# Reading the interface of a minibinder to an acetyltransferase

The starting design was an 82-residue minibinder that laid a strand, a loop and a helix against its target, the [ribosomal protein bS18]-alanine N-acetyltransferase of Actinomycetes. All structures, and every verdict on whether binding rose, fell or held, came from computation rather than measurement.

Target sequence: MRWWDIETVLPLEEELFAGDPPWSAEQFWSELSGVPDTRWYVVAEAADELVGYAGLSAPAMPGDTADVLTIAVAASAQRSGIGTVLLDALSGEARRRGAAELLLEVRADNEPAQAFYQRHGFERIAVRRNYYAGRRDGFVLRKRLPDNR

Starting binder: ETLRLQAYAGGDEPVFAMELRREGDKVVVVNPLVNAKSEKAAQEAKELMISIIRTFIDAQGLDSDKYSNEELLKAIEDNLIN

Predicted complex (target, then binder):
Amino acid sequence: MRWWDIETVLPLEEELFAGDPPWSAEQFWSELSGVPDTRWYVVAEAADELVGYAGLSAPAMPGDTADVLTIAVAASAQRSGIGTVLLDALSGEARRRGAAELLLEVRADNEPAQAFYQRHGFERIAVRRNYYAGRRDGFVLRKRLPDNR
Amino acid sequence: ETLRLQAYAGGDEPVFAMELRREGDKVVVVNPLVNAKSEKAAQEAKELMISIIRTFIDAQGLDSDKYSNEELLKAIEDNLIN
């Protein structure tokens, strides 16, 4: 993700995360300022159109936790396996950086996202009460990563 | 079906990029790019690209286990652009 991609990303962010709330342009600028040291971002394009993006928070040290910060796929592209490709890219980079596990937070009422993560080896390990806007609960999901040789 | 992926490390140029295209019962790697500052970084990028290729193959309903890491690496390396 480049700084000029932010303008293209914002409508997708609004569409997909309207209740969470969506990230602002300034939040995306802050994220990109951390690339590659603390952040890692990947974009997916189909027919020269940005159709998805994902972001990772790097582990502080080998053996620490990495976090999935965002995964987004345009509605027009959701049946093409792009979400799986993006999540695998994040998992692979987390392993390359020596992360022992991958964590994320998802709204308790977002059942489609929970099902997606569970299919990819995530399990719920905690509940965060009132984590999202409107006092909505969040689930913490974890995927353990194989050793990186 | 064609998917283009790009990964960045803080510049305007991707660390790696590739297009993945399904052609019948197989997937082809198109215009792979590795833009790394060291041989170690280039190898790490290629290893991640292999993982992504396997995931795309499986997402197409094909079997990525039919291909060795060496075969997938060869597909990347034979098609690299400068």

The binder's first strand paired with a target strand through backbone hydrogen bonds, from Arg4 to target Glu45 and from Gln6 to target Val43. The following loop lay against the target's N-terminus and Pro36. The binder's helix ran along a target helix, reaching its Val85, Asp88, Ala89 and Arg96. All mutations below were in the binder, each variant being built on and compared with the best so far, called the working design.

## 1. Positions 11 and 52

The binder with alanine in place of Gly11 and threonine in place of Ile52 was a weaker predicted hit than the starting design. Gly11 had only grazed target Arg2, while Ile52 had rested on target Ala89. The variant could not be placed reliably on the target, so contacts could not explain the loss.

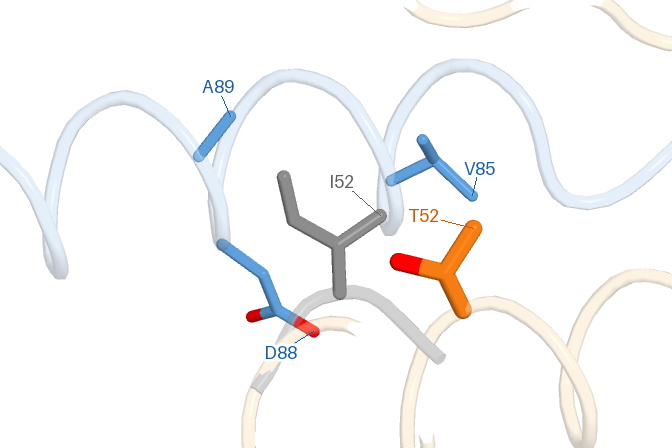
Threonine in place of Ile52 near target Val85, Asp88 and Ala89, with the old side chain gray, the new one orange and target residues blue. Each close-up shows one of several predicted models, with close polar atoms joined by dashes; some don't hold up in repeat predictions, and the text doesn't count them.

## 2. Position 8

With isoleucine in place of Tyr8, the modelled grip on the target loosened. The tyrosine had lain against target Met1 and Arg2 and hydrogen-bonded to the latter. No dependable pose emerged for the variant, but a short aliphatic side chain plausibly could not replace the broad ring.

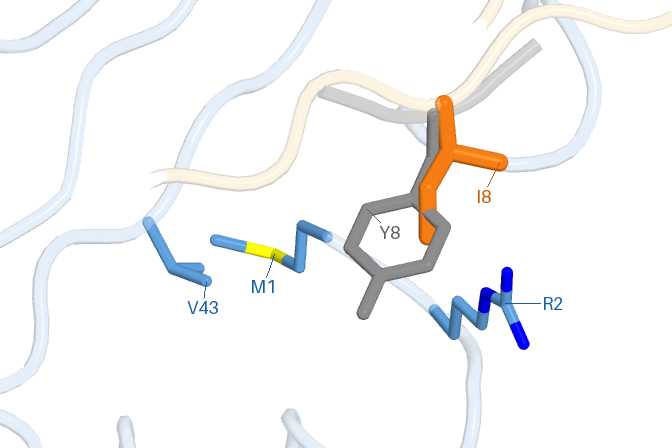
Isoleucine in place of Tyr8, with target Met1, Arg2 and Val43.

## 3. Position 6

There was reason to expect that arginine in place of Gln6 made binding much stronger. Glutamine had hydrogen-bonded to target Glu45. Arginine formed salt bridges with both Asp5 and Glu45 of the target and leaned on its Val43, keeping the backbone bond there. A long cationic side chain apparently suited this acidic pair.

Nearby, Gly10 and Gly11 gained backbone hydrogen bonds to target Arg2 as Tyr8 lost its bond to that residue. This variant became the working design.

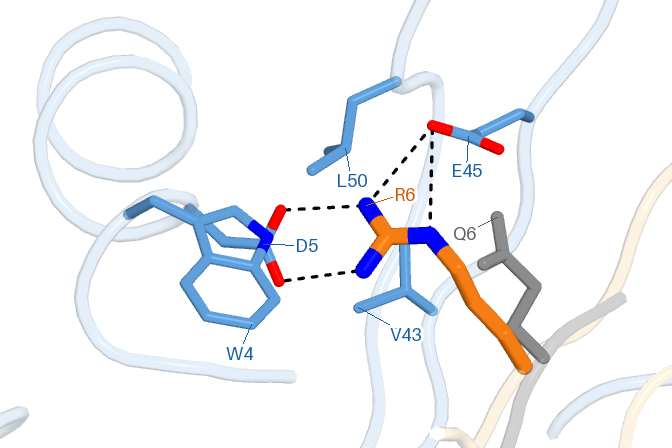
Arginine in place of Gln6, with target Asp5, Val43 and Glu45.

## 4. Positions 8 and 9

The binder with isoleucine in place of Tyr8 and aspartate in place of Ala9 was a weaker predicted hit than the working design. Residue 8 left target Met1, Arg2 and Trp4 for target Trp3, Tyr41 and Val43, and aspartate scarcely reached target Pro36, where alanine had sat. Both loop glycines lost their bonds to target Arg2, which a new backbone bond to target Tyr41 seemingly did not repay.

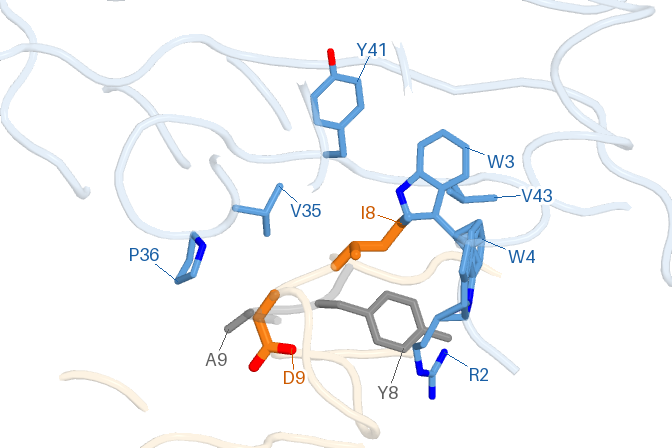
Isoleucine in place of Tyr8 and aspartate in place of Ala9, with target Arg2, Trp3, Pro36 and Tyr41.

## 5. Positions 5 and 10

With valine in place of Leu5 and glutamine in place of Gly10, the computed grip loosened sharply. Leucine had nestled against target Ala44 and Val85, whereas the shorter valine only skimmed the surface. Glutamine touched target Pro36 but gave up the glycine's backbone bond to target Arg2. Either loss could have been responsible.

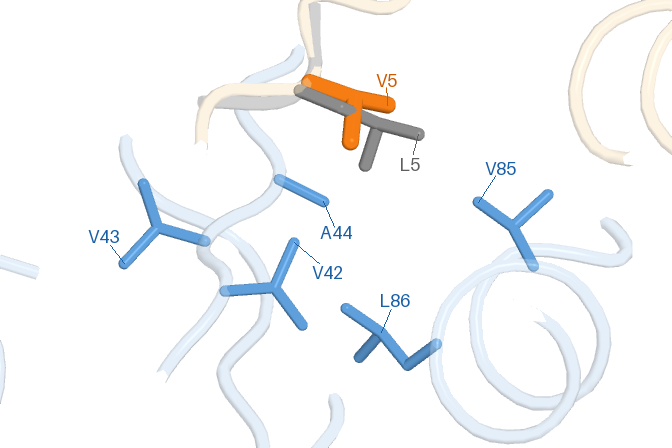
Valine in place of Leu5, with target Val42, Val43, Ala44 and Val85.

## 6. Positions 11 and 12

Tryptophan in place of Gly11, with glutamate in place of Asp12, was expected to make binding much weaker. Tryptophan reached target Trp3 and Trp29, but the backbone bonds from binder positions 10 and 11 to target Arg2 disappeared. Glutamate kept neither the aspartate's salt bridge to that arginine nor its contact with target Trp4. Added aromatic surface seemed a poor trade for this polar network.

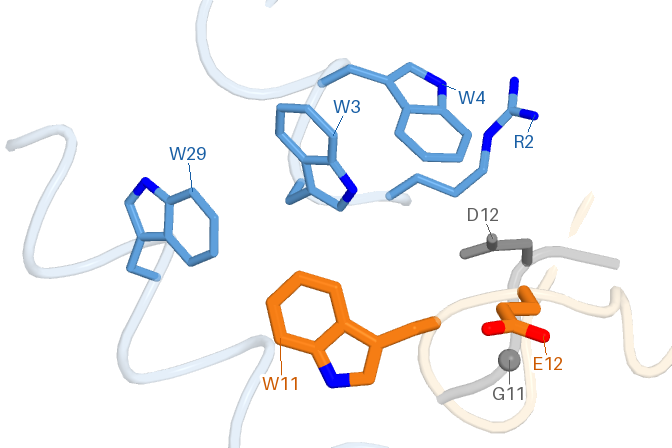
Tryptophan in place of Gly11 and glutamate in place of Asp12, with target Arg2, Trp3, Trp4 and Trp29.

## 7. Position 55

The binder with asparagine in place of Thr55 was predicted to be a weaker hit. Threonine had hydrogen-bonded to target Asp88 while touching target Thr84 and Val85. Asparagine engaged only that aspartate, bonding to its backbone. Threonine's pairing of a hydroxyl with a methyl probably matched this partly polar, partly nonpolar site better.

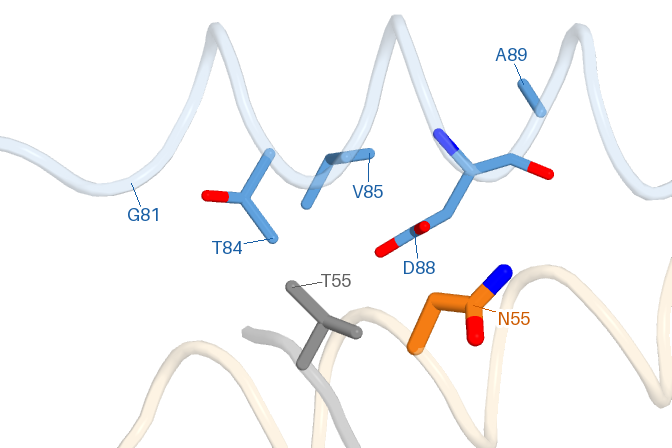
Asparagine in place of Thr55, with target Thr84, Val85 and Asp88.

## 8. Position 48

With arginine in place of Leu48, the modelled grip loosened. Leucine had covered target Ala89 and Gly92. Arginine kept the glycine contact and gained a salt bridge to target Glu93, but brought its charge close to target Arg96. Repulsion and lost nonpolar contact may have outweighed the new ion pair.

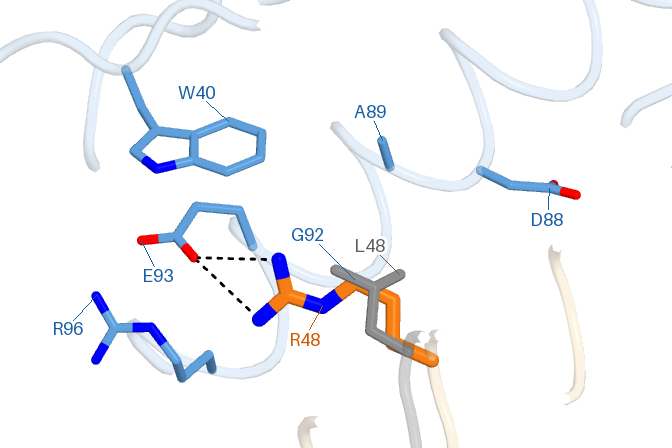
Arginine in place of Leu48, with target Ala89, Gly92, Glu93 and Arg96.

## 9. Position 16

There was reason to expect that methionine in place of Phe16 made binding neither stronger nor weaker. Neither side chain, on the binder's second strand, held a lasting contact with the target, which fitted the neutral result. The working design kept phenylalanine.

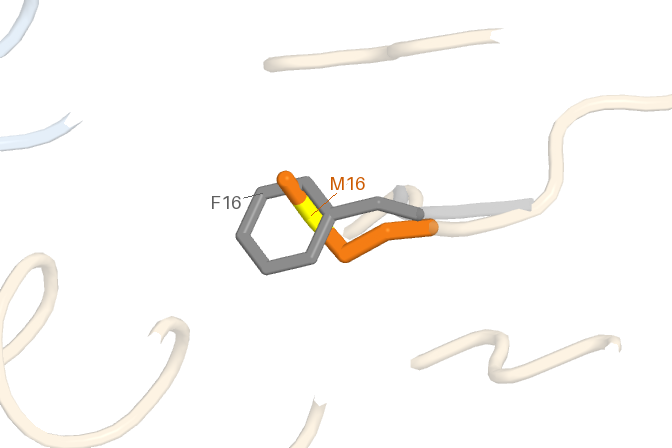
Methionine in place of Phe16, with no target residue near enough to draw.

## 10. Positions 3 and 59

The binder with methionine in place of Leu3 and valine in place of Ala59 was a much stronger predicted hit. On the strand, methionine covered target Ile82 and Val85 as leucine had. On the helix, alanine had hardly reached target Ser80 and Gly81, whereas valine settled against target Gly81 and Thr84. Phe16 also met target Trp40, and Ile52 regained target Ala89.

Fuller nonpolar packing was a likely cause, though neither mutation was tested alone. Both were carried into the working design.

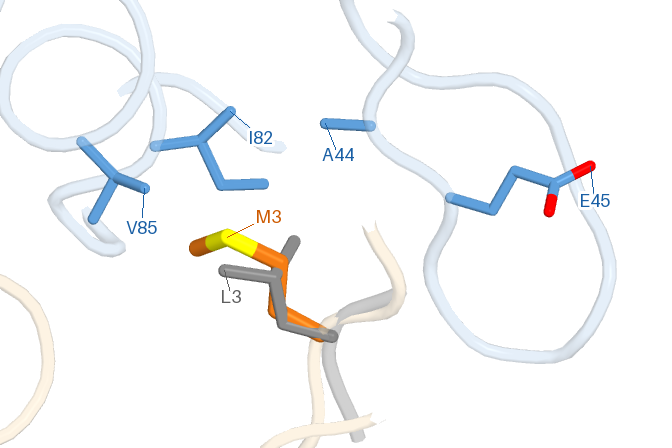
Methionine in place of Leu3, with target Ala44, Ile82 and Val85.

## 11. Positions 3 and 4

With phenylalanine in place of Met3 and methionine in place of Arg4, the predicted grip loosened greatly. The ring kept target Ile82 but left target Val85 for target Ala46, Val51 and Ser80. Residue 4 retained its backbone bond to target Glu45 while losing a positive charge beside that acid. Shifted packing, lost electrostatic attraction or both may have mattered.

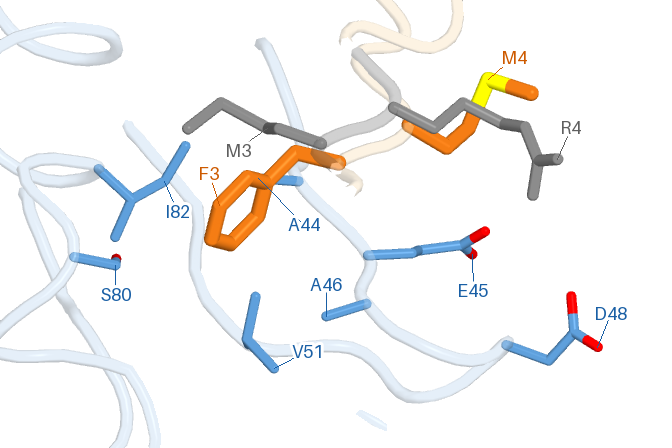
Phenylalanine in place of Met3 and methionine in place of Arg4, with target Glu45, Ala46, Val51 and Ile82.

## 12. Position 8

Methionine in place of Tyr8 was expected to make binding weaker. It kept target Trp4 but exchanged target Met1 and Arg2 for target Trp3 and Tyr41, pairing with the latter's backbone. Ala9 left target Pro36, and Gly10 lost its bond to target Arg2. The resemblance to variant 4 suggested that tyrosine helped hold the loop in position.

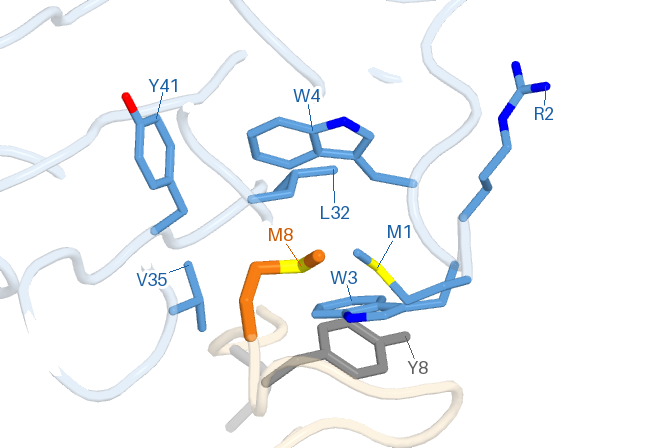
Methionine in place of Tyr8, with target Met1, Arg2, Trp3, Trp4 and Tyr41.

## 13. Positions 9 and 14

The binder with glutamate in place of Ala9 and valine in place of Pro14 was a far weaker computed hit. Glutamate still touched target Pro36 but lay near the like charge of target Glu93. Residue 14 had no stable target contact in either form, although proline may have stiffened the loop. Tyr8 and Gly10 both lost contacts with the target's N-terminus.

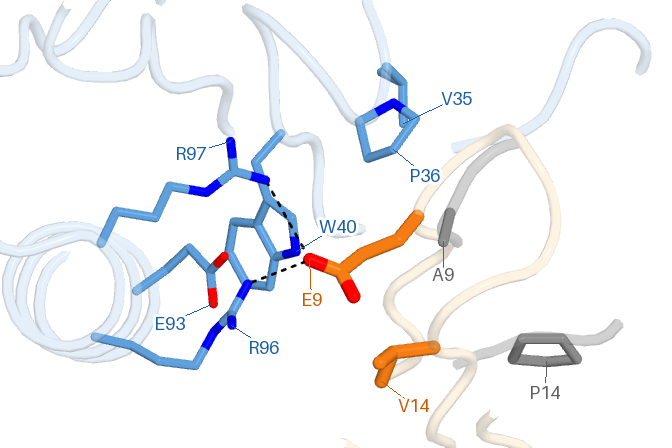
Glutamate in place of Ala9 and valine in place of Pro14, with target Pro36 and Glu93.

## 14. Positions 3 and 55

With leucine in place of Met3 and isoleucine in place of Thr55, the modelled grip loosened severely. Leucine held target Val85 but lost target Ile82. Isoleucine preserved the packing against target Thr84 and Val85 but, lacking a hydroxyl, could not bond to target Asp88. The salt bridge from binder Glu44 to target Arg96 also vanished. The two mutations' contributions could not be separated.

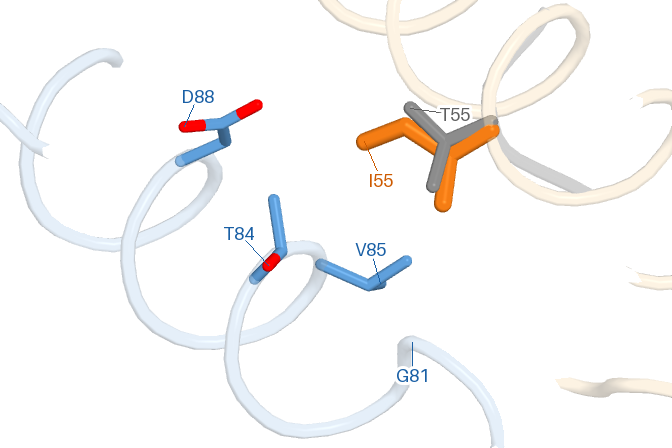
Isoleucine in place of Thr55, the old binder overlaid on the new pose, with target Thr84, Val85 and Asp88.

## 15. Position 6

There was reason to expect that serine in place of Arg6 made binding weaker. The backbone bond to target Val43 survived, but the side-chain packing and the salt bridges to target Asp5 and Glu45 did not. Strand pairing thus appeared to supply only part of this position's value.

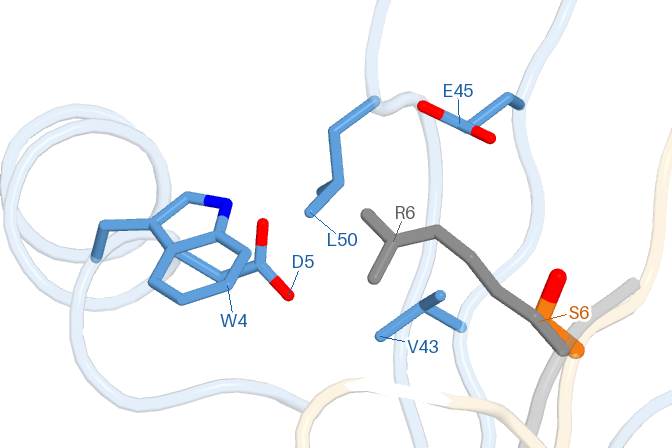
Serine in place of Arg6, with target Asp5, Val43 and Glu45.

## 16. Positions 5 and 6

The binder with tyrosine in place of Leu5 and lysine in place of Arg6 was a much weaker predicted hit. Lysine kept the salt bridge to target Glu45 but missed target Asp5. Tyrosine touched target Ala44 and Leu86 as well as Val85, while binder Met3 and Phe56 lost that valine. The ring may have crowded its neighbours, and lysine may have lacked the span of arginine's guanidinium group.

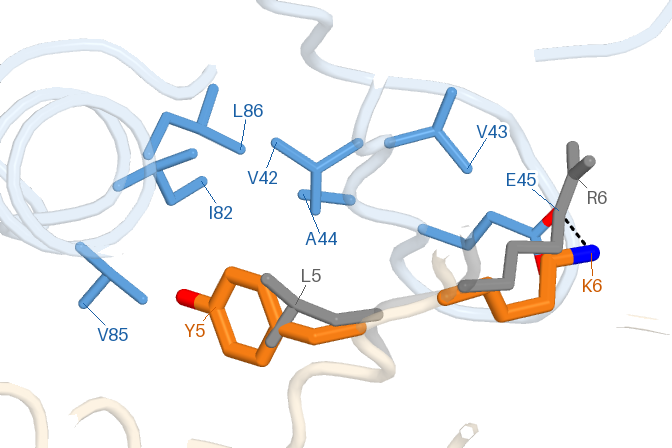
Tyrosine in place of Leu5 and lysine in place of Arg6, with target Val43, Glu45, Val85 and Leu86.

## 17. Positions 1 and 45

With methionine in place of Glu1 and isoleucine in place of Ala45, the computed grip tightened. Neither original residue had engaged the target consistently. Methionine now lay on target Ser80 and Ile82, and isoleucine reached from the helix to target Arg96. Either or both may have helped by extending the packed surface, and the pair entered the working design.

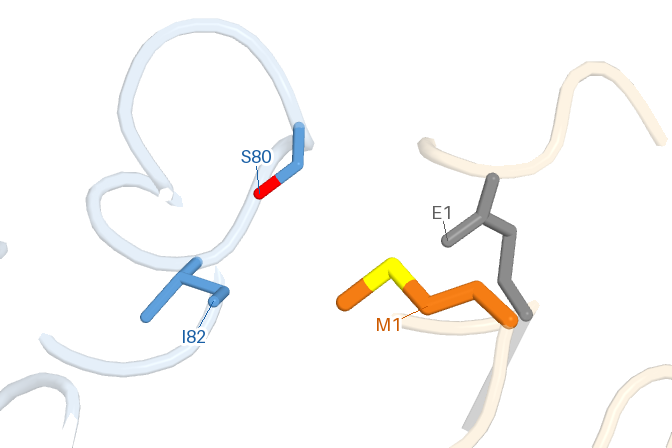
Methionine in place of Glu1, with target Ser80 and Ile82.

## 18. Position 12

Glutamate in place of Asp12 was expected to leave binding about the same. Aspartate had formed a salt bridge with target Arg2 and rested on target Trp4, whereas glutamate merely brushed both, so the contacts did not explain the tolerance. The result pointed toward the tryptophan as the main liability in variant 6, though the background differed. Aspartate was retained.

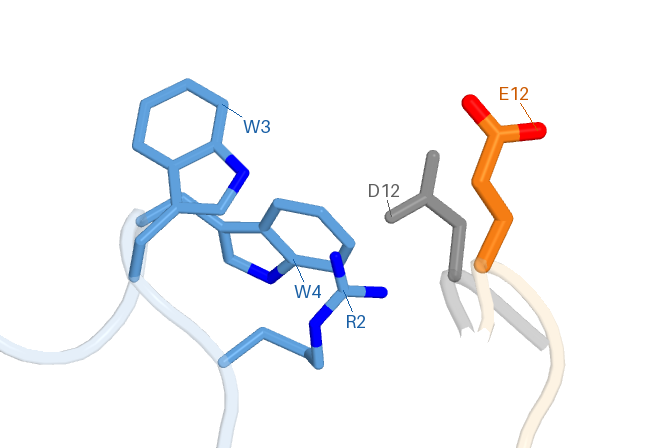
Glutamate in place of Asp12, with target Arg2, Trp3 and Trp4.

## What the predictions favored

The best design overall was variant 17, predicted to bind far more strongly than the start. It differed by carrying Met1, Met3, Arg6, Ile45 and Val59.

Final binder: MTMRLRAYAGGDEPVFAMELRREGDKVVVVNPLVNAKSEKAAQEIKELMISIIRTFIDVQGLDSDKYSNEELLKAIEDNLIN

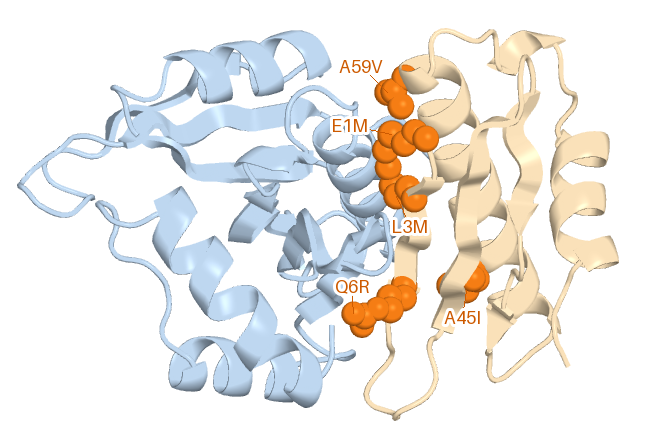
The final complex, with the target pale blue, the binder pale orange and side chains that differ from the start as orange spheres.

Along the binder's strand, the predictions favored backbone pairing with target Val43 and Glu45, and arginine at position 6 to bridge target Asp5 and Glu45. Methionine at 3 and leucine at 5 suited the nonpolar patch around target Val85. Variants with aromatic or shorter residues there fared worse, though each carried a second mutation.

In the binder's loop, they favored tyrosine at 8, alanine at 9, and glycines at 10 and 11 offering their backbones to target Arg2. Either acidic residue served at 12.

Along the binder's helix, they favored leucine at 48 and threonine at 55, the latter bonding to target Asp88. Nonpolar residues at 45 and 59, and at the binder's N-terminus, accompanied gains in paired mutations. The changes to avoid were those that pulled the loop off target Arg2, removed the hydroxyl beside target Asp88, or set a like charge near target Glu93 or Arg96.